Nanobody designs against an Actinomycetes helix-turn-helix domain-containing protein

Target, a helix-turn-helix domain-containing protein from Actinomycetes: MAITTSNTESPLSQGALLTPGEVAVLFRVDPKTVTRWAQAGKLSAVRTLGGHRRFHEAEVRQLLQGVPQQRVGE

Starting nanobody (both chains numbered sequentially): QLQLVESGGGLVQAGGSMRLSCAASGFADIIIIGWHRQAPGKQRELVAKISRTGLFYDDSVKGRFTISRDNTKNTVYLQMNSLKVEDTAVYYCAALAETPDSLVWYWGQGTQVTVSS

Folding the sequences together gives this model.
Amino acid sequence: MAITTSNTESPLSQGALLTPGEVAVLFRVDPKTVTRWAQAGKLSAVRTLGGHRRFHEAEVRQLLQGVPQQRVGE
Amino acid sequence: QLQLVESGGGLVQAGGSMRLSCAASGFADIIIIGWHRQAPGKQRELVAKISRTGLFYDDSVKGRFTISRDNTKNTVYLQMNSLKVEDTAVYYCAALAETPDSLVWYWGQGTQVTVSS
């Protein structure tokens, strides 16, 4: 039942985007650490038309709050 | 291997104090370590955390709780003063650590804190 696809564009409008510096403030790390995570694929990033990295706020905040319960080490 | 072990929970009267400890073993790169809590029927919430660059406290505990870290033992403490009945919860030590492939949260088993009036 997905009749109207792409009628409203901007799938990125579903959430705010953060700069590497804003992410660094949230994690309380250096911005270079955030960039390294993005380069290593540990944190998902999108790029602006100018090539600057941006991060989905929802993903970042979910990571900061703790992911859903995961059984690590068991 | 990687473990977070909480201790120090129990029963305490309102207005009292309690200190929780979390021993972290096997971790090489902890980005964030701290405490979350979950009261019955409620969502788990952040209480306090330490990162490389600073401390954070939830507004509901600010001024009453103090988080600290022993650099030599890789142990994190939560000093809880002026306890209220609403502080009753299971308290979890949690750490965000970097692995070769990802950023991963590790959680302890939890320690019960019960504040009676």

Every structure and outcome described here was computed, and nothing was measured.

1. The first design changed the nanobody's glycine 54 to tryptophan in CDR2 and leucine 103 to tryptophan in CDR3. It ranked worse than the start, which remained the current lead. Leu103 had nestled against the target's Trp37, Lys42 and Leu63, while Gly54 only grazed target Arg28. The variant could not be placed reliably. Excess bulk was a possible cause, but neither change could be blamed alone.

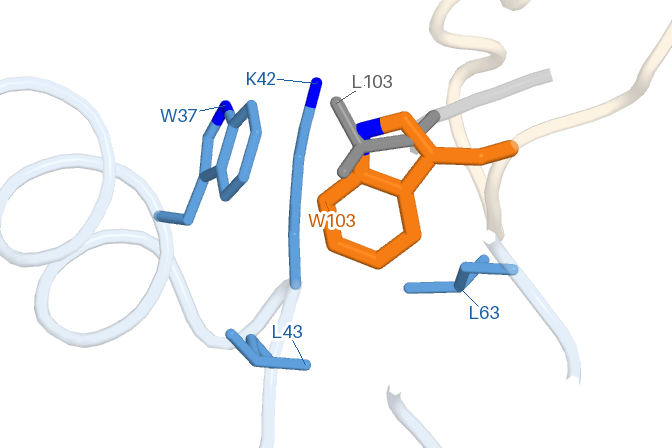
Leucine 103 to tryptophan, with the old side chain in gray, the new one in orange, and target Trp37, Lys42, Leu43 and Leu63 in blue. In every panel, a dashed line is a polar contact in that particular model; only those that persist from model to model count as bonds in the text.

2. Changing glycine 54 to aspartate gave a predicted gain. Asp54 lay against target Arg28 and formed a salt bridge with it. The binder shifted, losing the hydrogen bonds from its Ser51 and Thr53 to the Arg28 backbone and the contact of its Ile32 with target Phe27. Pairing opposite charges apparently outweighed those losses, and this design became the current lead.

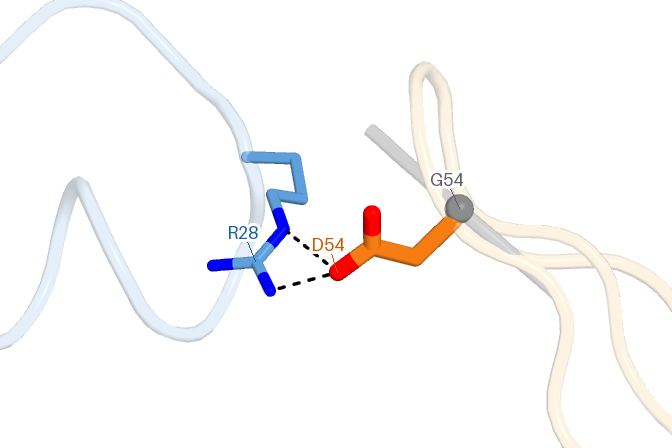
Glycine 54 to aspartate beside target Arg28, with the old binder laid onto the new pose.

3. In CDR3, tryptophan 105 to tyrosine ranked far worse and was dropped. Trp105 had donated a hydrogen bond to the backbone of target Leu63 and rested on target Gly66, at the end of a helix. The tyrosine design had no dependable pose, so a poorer fit of the smaller ring could only be inferred.

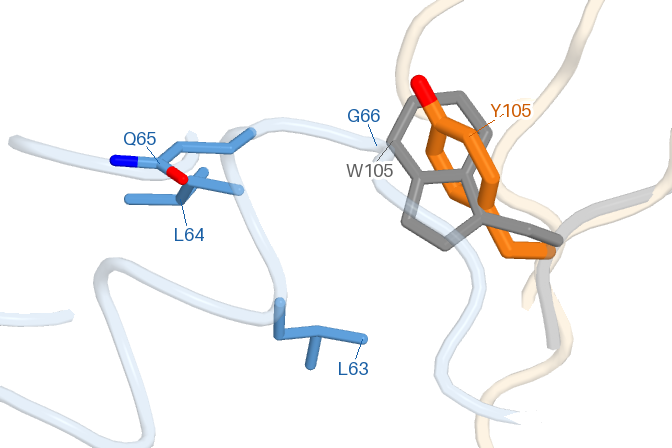
Tryptophan 105 to tyrosine near target Leu63 and Gly66, with the variant laid onto the earlier pose.

4. Threonine 53 to aspartate, together with tryptophan 105 to isoleucine, brought a large predicted loss. Thr53 in CDR2 had only brushed target Arg28, and the new design's placement was uncertain. Isoleucine offered neither a flat ring for target Gly66 nor a side-chain donor for target Leu63, making it the likelier culprit, although the changes were not separated.

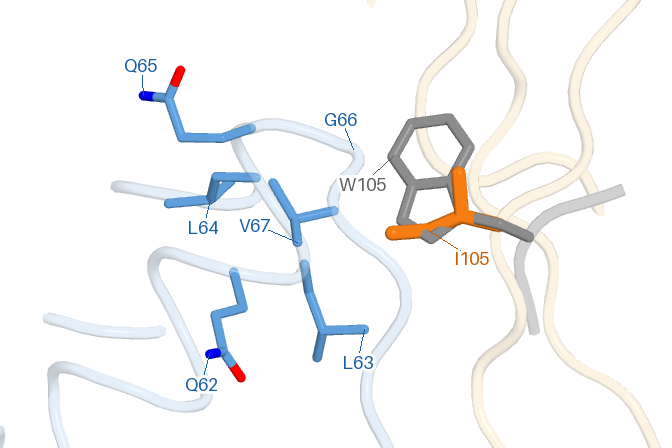
Tryptophan 105 to isoleucine beside the target stretch from Gln62 to Val67.

5. With threonine 53 changed to tyrosine, the design ranked worse. Like threonine, the tyrosine made only marginal contact with target Arg28. The pose moved, however, and the binder's framework residue Trp107 came off target Gly66. The larger side chain seemed to disturb the fit without adding anything.

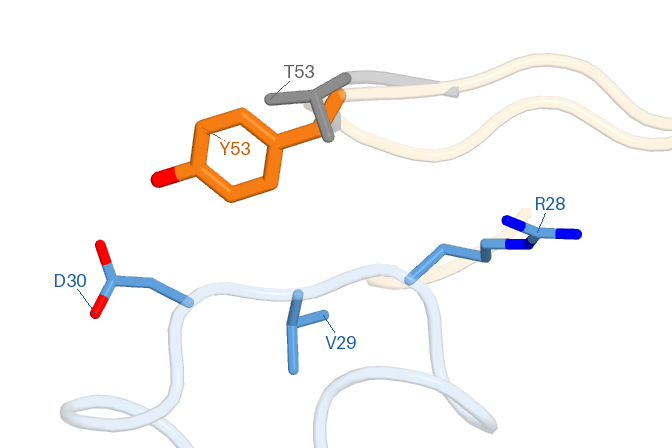
Threonine 53 to tyrosine near target Arg28, Val29 and Asp30, with the old binder laid onto the new pose.

6. Aspartate 54 to asparagine produced a predicted loss. The neutral amide still lay against target Arg28, but the salt bridge was gone. Because the two side chains are so close in size, the comparison pointed to negative charge as the useful property, and Asp54 stayed.

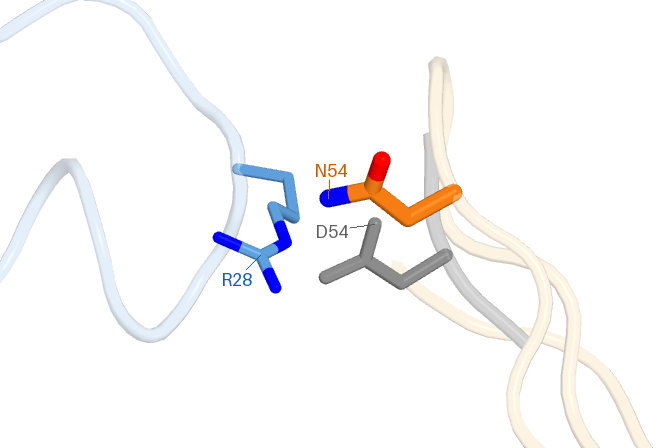
Aspartate 54 to asparagine next to target Arg28.

7. Changing arginine 52 to isoleucine in CDR2 ranked worse than the current lead. Arg52 had only skimmed the target's Arg28 and Val29, yet the variant had no trustworthy pose. Such light contacts did not explain the result, though a branched, nonpolar residue may have suited this edge position poorly.

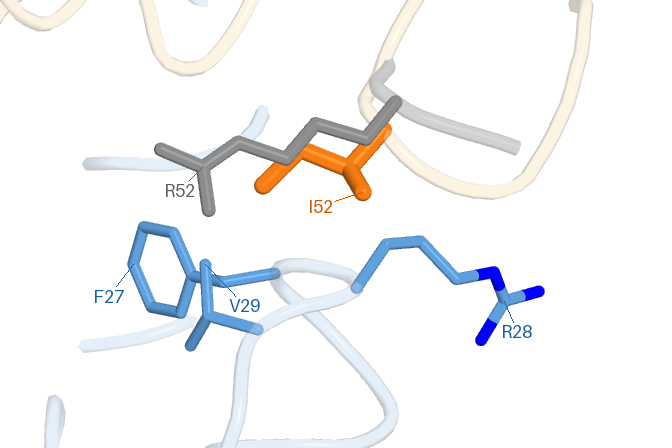
Arginine 52 to isoleucine near target Phe27, Arg28 and Val29, with the variant laid onto the earlier pose.

8. Shortening glutamate 98 to aspartate in CDR3 yielded a predicted gain and was carried forward. Asp98 kept the salt bridges to target Arg36 and Lys42 and the hydrogen bond to target Trp37, while its packing moved from Lys42 to Trp37. Binder Trp107 lost its contact with target Gly66. The shorter, less flexible acid may have held the same partners more snugly.

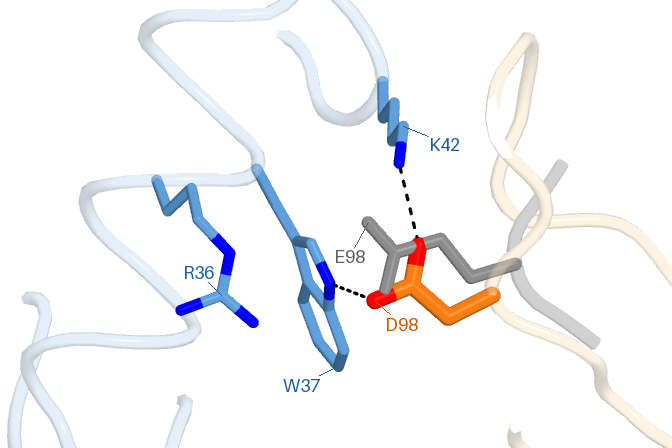
Glutamate 98 to aspartate among target Arg36, Trp37 and Lys42.

9. When tryptophan 105 was changed to arginine, the design ranked far worse. The hydrogen bond to the target's Leu63 backbone and the close fit on its Gly66 gave way to glancing contacts with those residues and target Pro68. Despite having donors of its own, a flexible, charged chain appeared unable to replace the rigid indole.

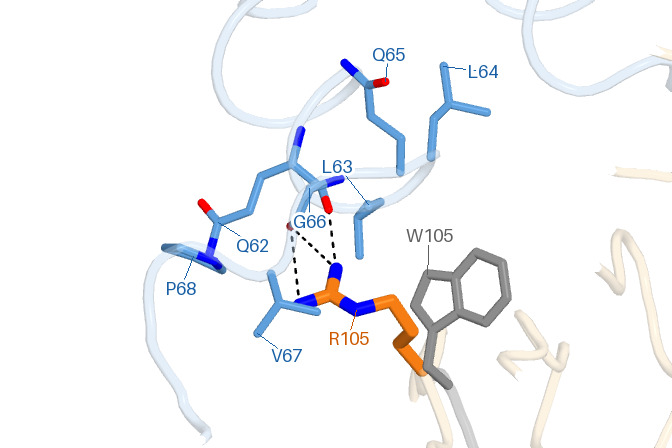
Tryptophan 105 to arginine beside the target stretch from Gln62 to Pro68.

10. A design combining serine 51 to isoleucine in CDR2 with serine 102 to alanine in CDR3 ranked better and became the current lead. Ile51 kept serine's contact with target Arg28 and also reached target Phe27, a natural partner for a hydrophobic side chain. Elsewhere, binder Ile32 settled against target Leu64, and binder Arg52 against target Arg28. Position 102 hardly met target Lys42 before or after, so Ile51 looked the likelier contributor, but it was never tested alone.

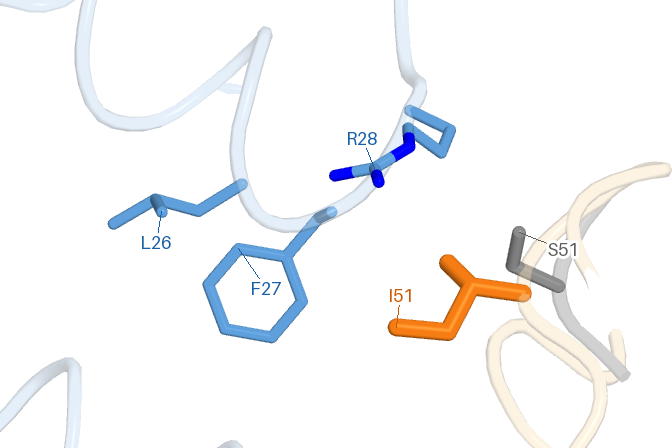
Serine 51 to isoleucine near target Leu26, Phe27 and Arg28.

11. Threonine 99 to tryptophan in CDR3 led to a predicted loss. Both residues hydrogen-bonded to target Lys42 through their own backbone, and the large ring found no additional partner. The contacts left the loss unexplained, and Thr99 was retained.

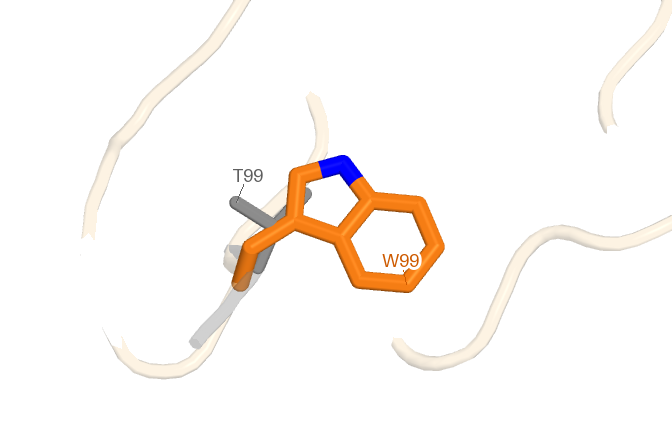
Threonine 99 to tryptophan, with no target residue close enough to be drawn.

12. Changing both aspartate 98 to tyrosine and alanine 102 to tyrosine caused a large predicted loss. Tyr98 still leaned on target Trp37 but lacked aspartate's hydrogen bond to it and the salt bridge to target Lys42. Tyr102, like alanine, scarcely reached Lys42, and the backbone hydrogen bond to that lysine passed from binder Thr99 to binder Asp101. Removing the acid was the more plausible cause, though a cost from Tyr102 could not be excluded.

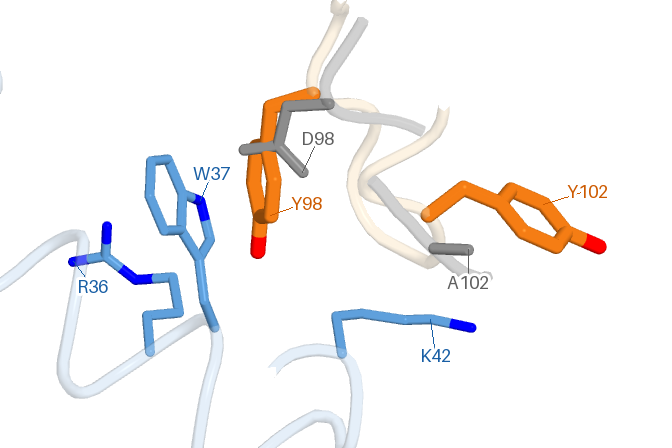
Aspartate 98 to tyrosine and alanine 102 to tyrosine, with target Arg36, Trp37 and Lys42.

13. Valine 104 to tyrosine in CDR3 left the ranking about the same and was not adopted. A faint contact with target Gln70 was exchanged for a faint one with target Gln69, suggesting that neither side chain contributed much.

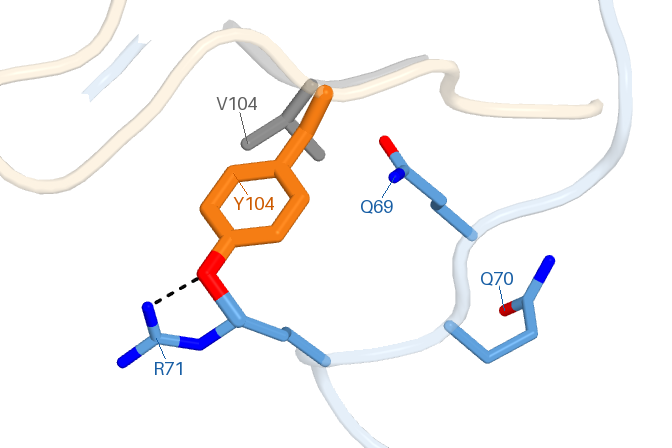
Valine 104 to tyrosine near target Gln69, Gln70 and Arg71.

14. Enlarging alanine 102 to leucine made no appreciable predicted difference. Both residues sat at the fringe of target Lys42, so the added hydrophobic surface apparently had nothing to cover. The current lead kept Ala102.

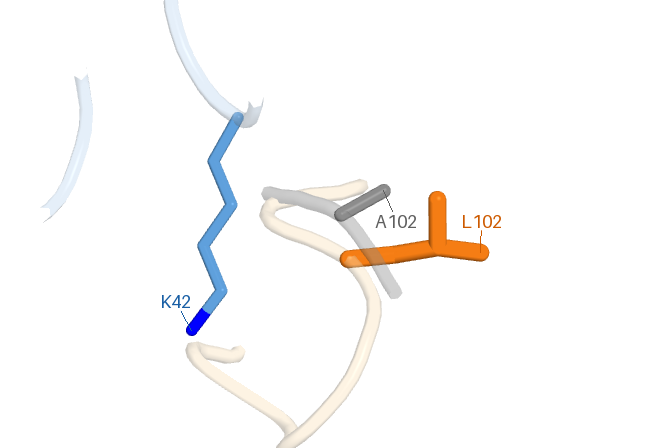
Alanine 102 to leucine beside target Lys42.

15. Paired CDR3 changes, threonine 99 to arginine and tyrosine 106 to tryptophan, ranked about level with the current lead, and neither was kept. Arg99 preserved the hydrogen bond to target Lys42, which used the binder's backbone and so needed no particular side chain. Neither aromatic residue at 106 engaged the target consistently.

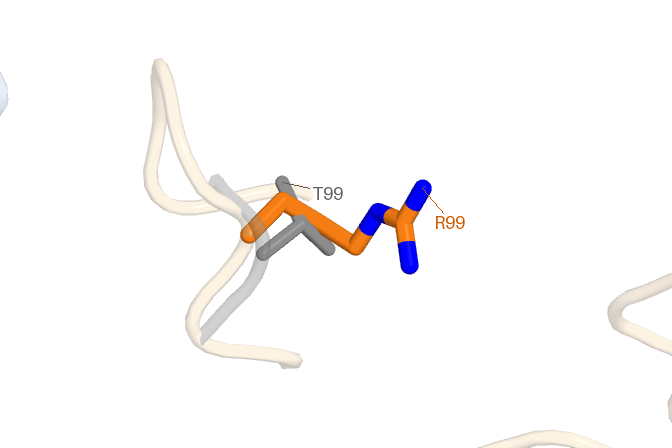
Threonine 99 to arginine, with no target residue near enough to be shown.

16. Tryptophan 105 to tyrosine, now in a binder carrying Ile51, Asp98 and Ala102, ranked worse. This time tyrosine could be placed: it kept the hydrogen bond to the target's Leu63 backbone and rested on target Leu63 and Gly66. Binder Leu103, however, lost contact with Leu63. The hydrogen bond alone seemed insufficient, and the indole's shape may also have helped to seat Leu103.

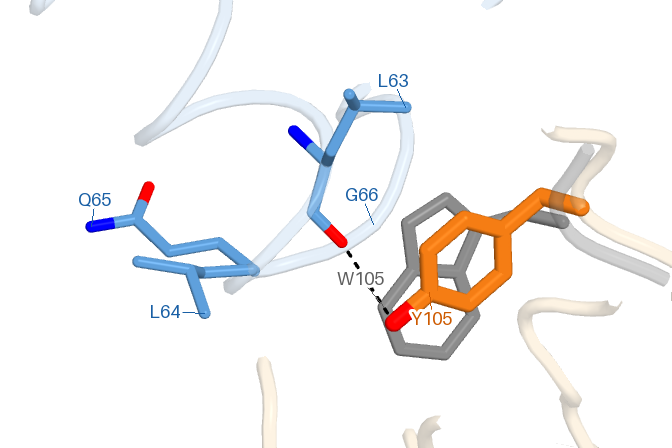
Tryptophan 105 to tyrosine against target Leu63, Leu64, Gln65 and Gly66.

17. Changing tyrosine 106 to phenylalanine was about neutral in the ranking, so Tyr106 stayed. Neither ring made lasting contact with the target, consistent with the hydroxyl having no role at the interface.

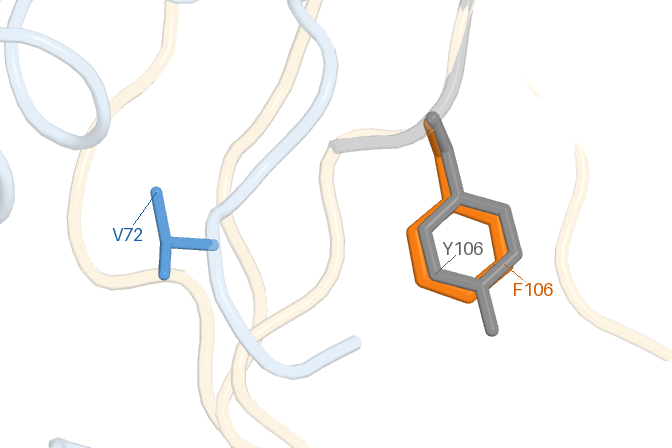
Tyrosine 106 to phenylalanine, with target Val72.

18. For tryptophan 105 to valine, the result was a predicted loss. Valine still sat against target Gly66 but could not donate the hydrogen bond to the target's Leu63 backbone. Binder Leu103 again parted from Leu63, supporting the idea that Trp105 helped to position its neighbor.

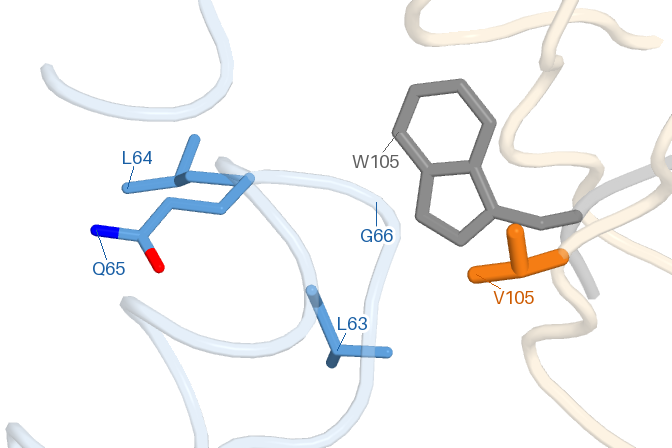
Tryptophan 105 to valine beside the target stretch from Leu63 to Gly66.

19. Arginine 52 to glutamine ranked about the same, leaving the current lead in place. Glutamine lay along target Arg28 as arginine had. Together with the isoleucine result on an earlier lead, this suggested that a flexible, polar side chain suited the position and that positive charge was unnecessary.

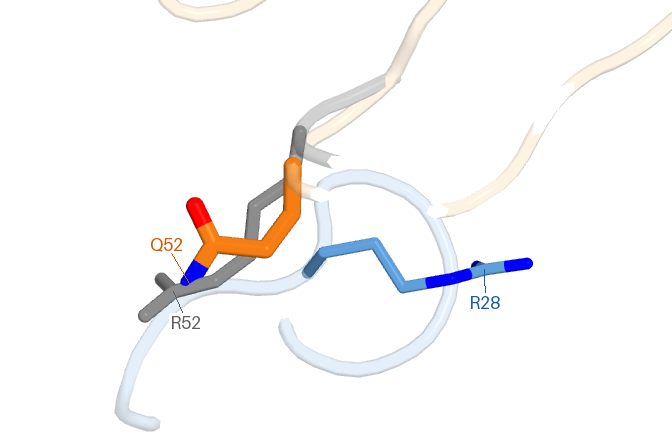
Arginine 52 to glutamine next to target Arg28.

The best design overall was design 10: QLQLVESGGGLVQAGGSMRLSCAASGFADIIIIGWHRQAPGKQRELVAKIIRTDLFYDDSVKGRFTISRDNTKNTVYLQMNSLKVEDTAVYYCAALADTPDALVWYWGQGTQVTVSS

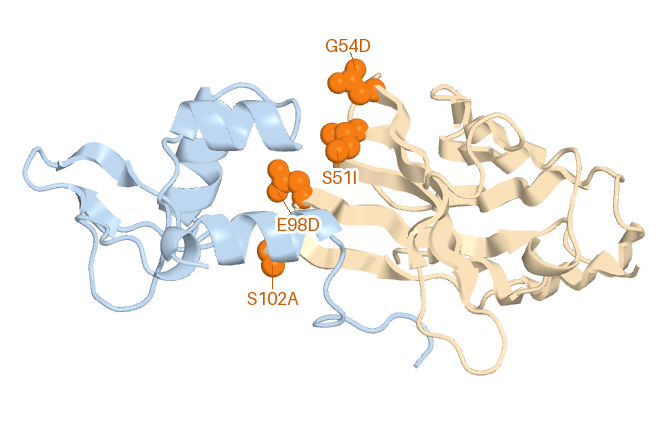
The whole final complex, with the target in pale blue, the binder in pale orange and side chains that differ from the start as orange spheres.

This design carried serine 51 to isoleucine, glycine 54 to aspartate, glutamate 98 to aspartate and serine 102 to alanine. It ranked far better than the start, and its interface was predicted with moderate confidence.

The predictions favored a hydrophobic center flanked by acids. The binder's Ile31, Ile32, Ile51, Leu96 and Leu103 together covered the target's Phe27, Trp37, Leu43, Leu63 and Leu64, although most of these binder positions were not varied. Binder Asp54 paired with target Arg28 and outranked a neutral amide. Binder Asp98 outranked the longer glutamate and engaged target Trp37 and Lys42, though its salt bridge to target Arg36 was absent from the final model. The backbone of binder Thr99 also held Lys42. At binder position 105, the predictions preferred tryptophan to every replacement tried, with its ring on target Gly66 and its hydrogen bond to the target's Leu63 backbone.

They disfavored replacing Trp105, neutralizing Asp54, and introducing Ile52, Tyr53 or Trp99 into the binder. Designs with large aromatics at 54, 98 or 103 also ranked worse, though these appeared only in paired changes. Binder positions 102, 104 and 106 showed some tolerance, but added bulk there brought no predicted gain.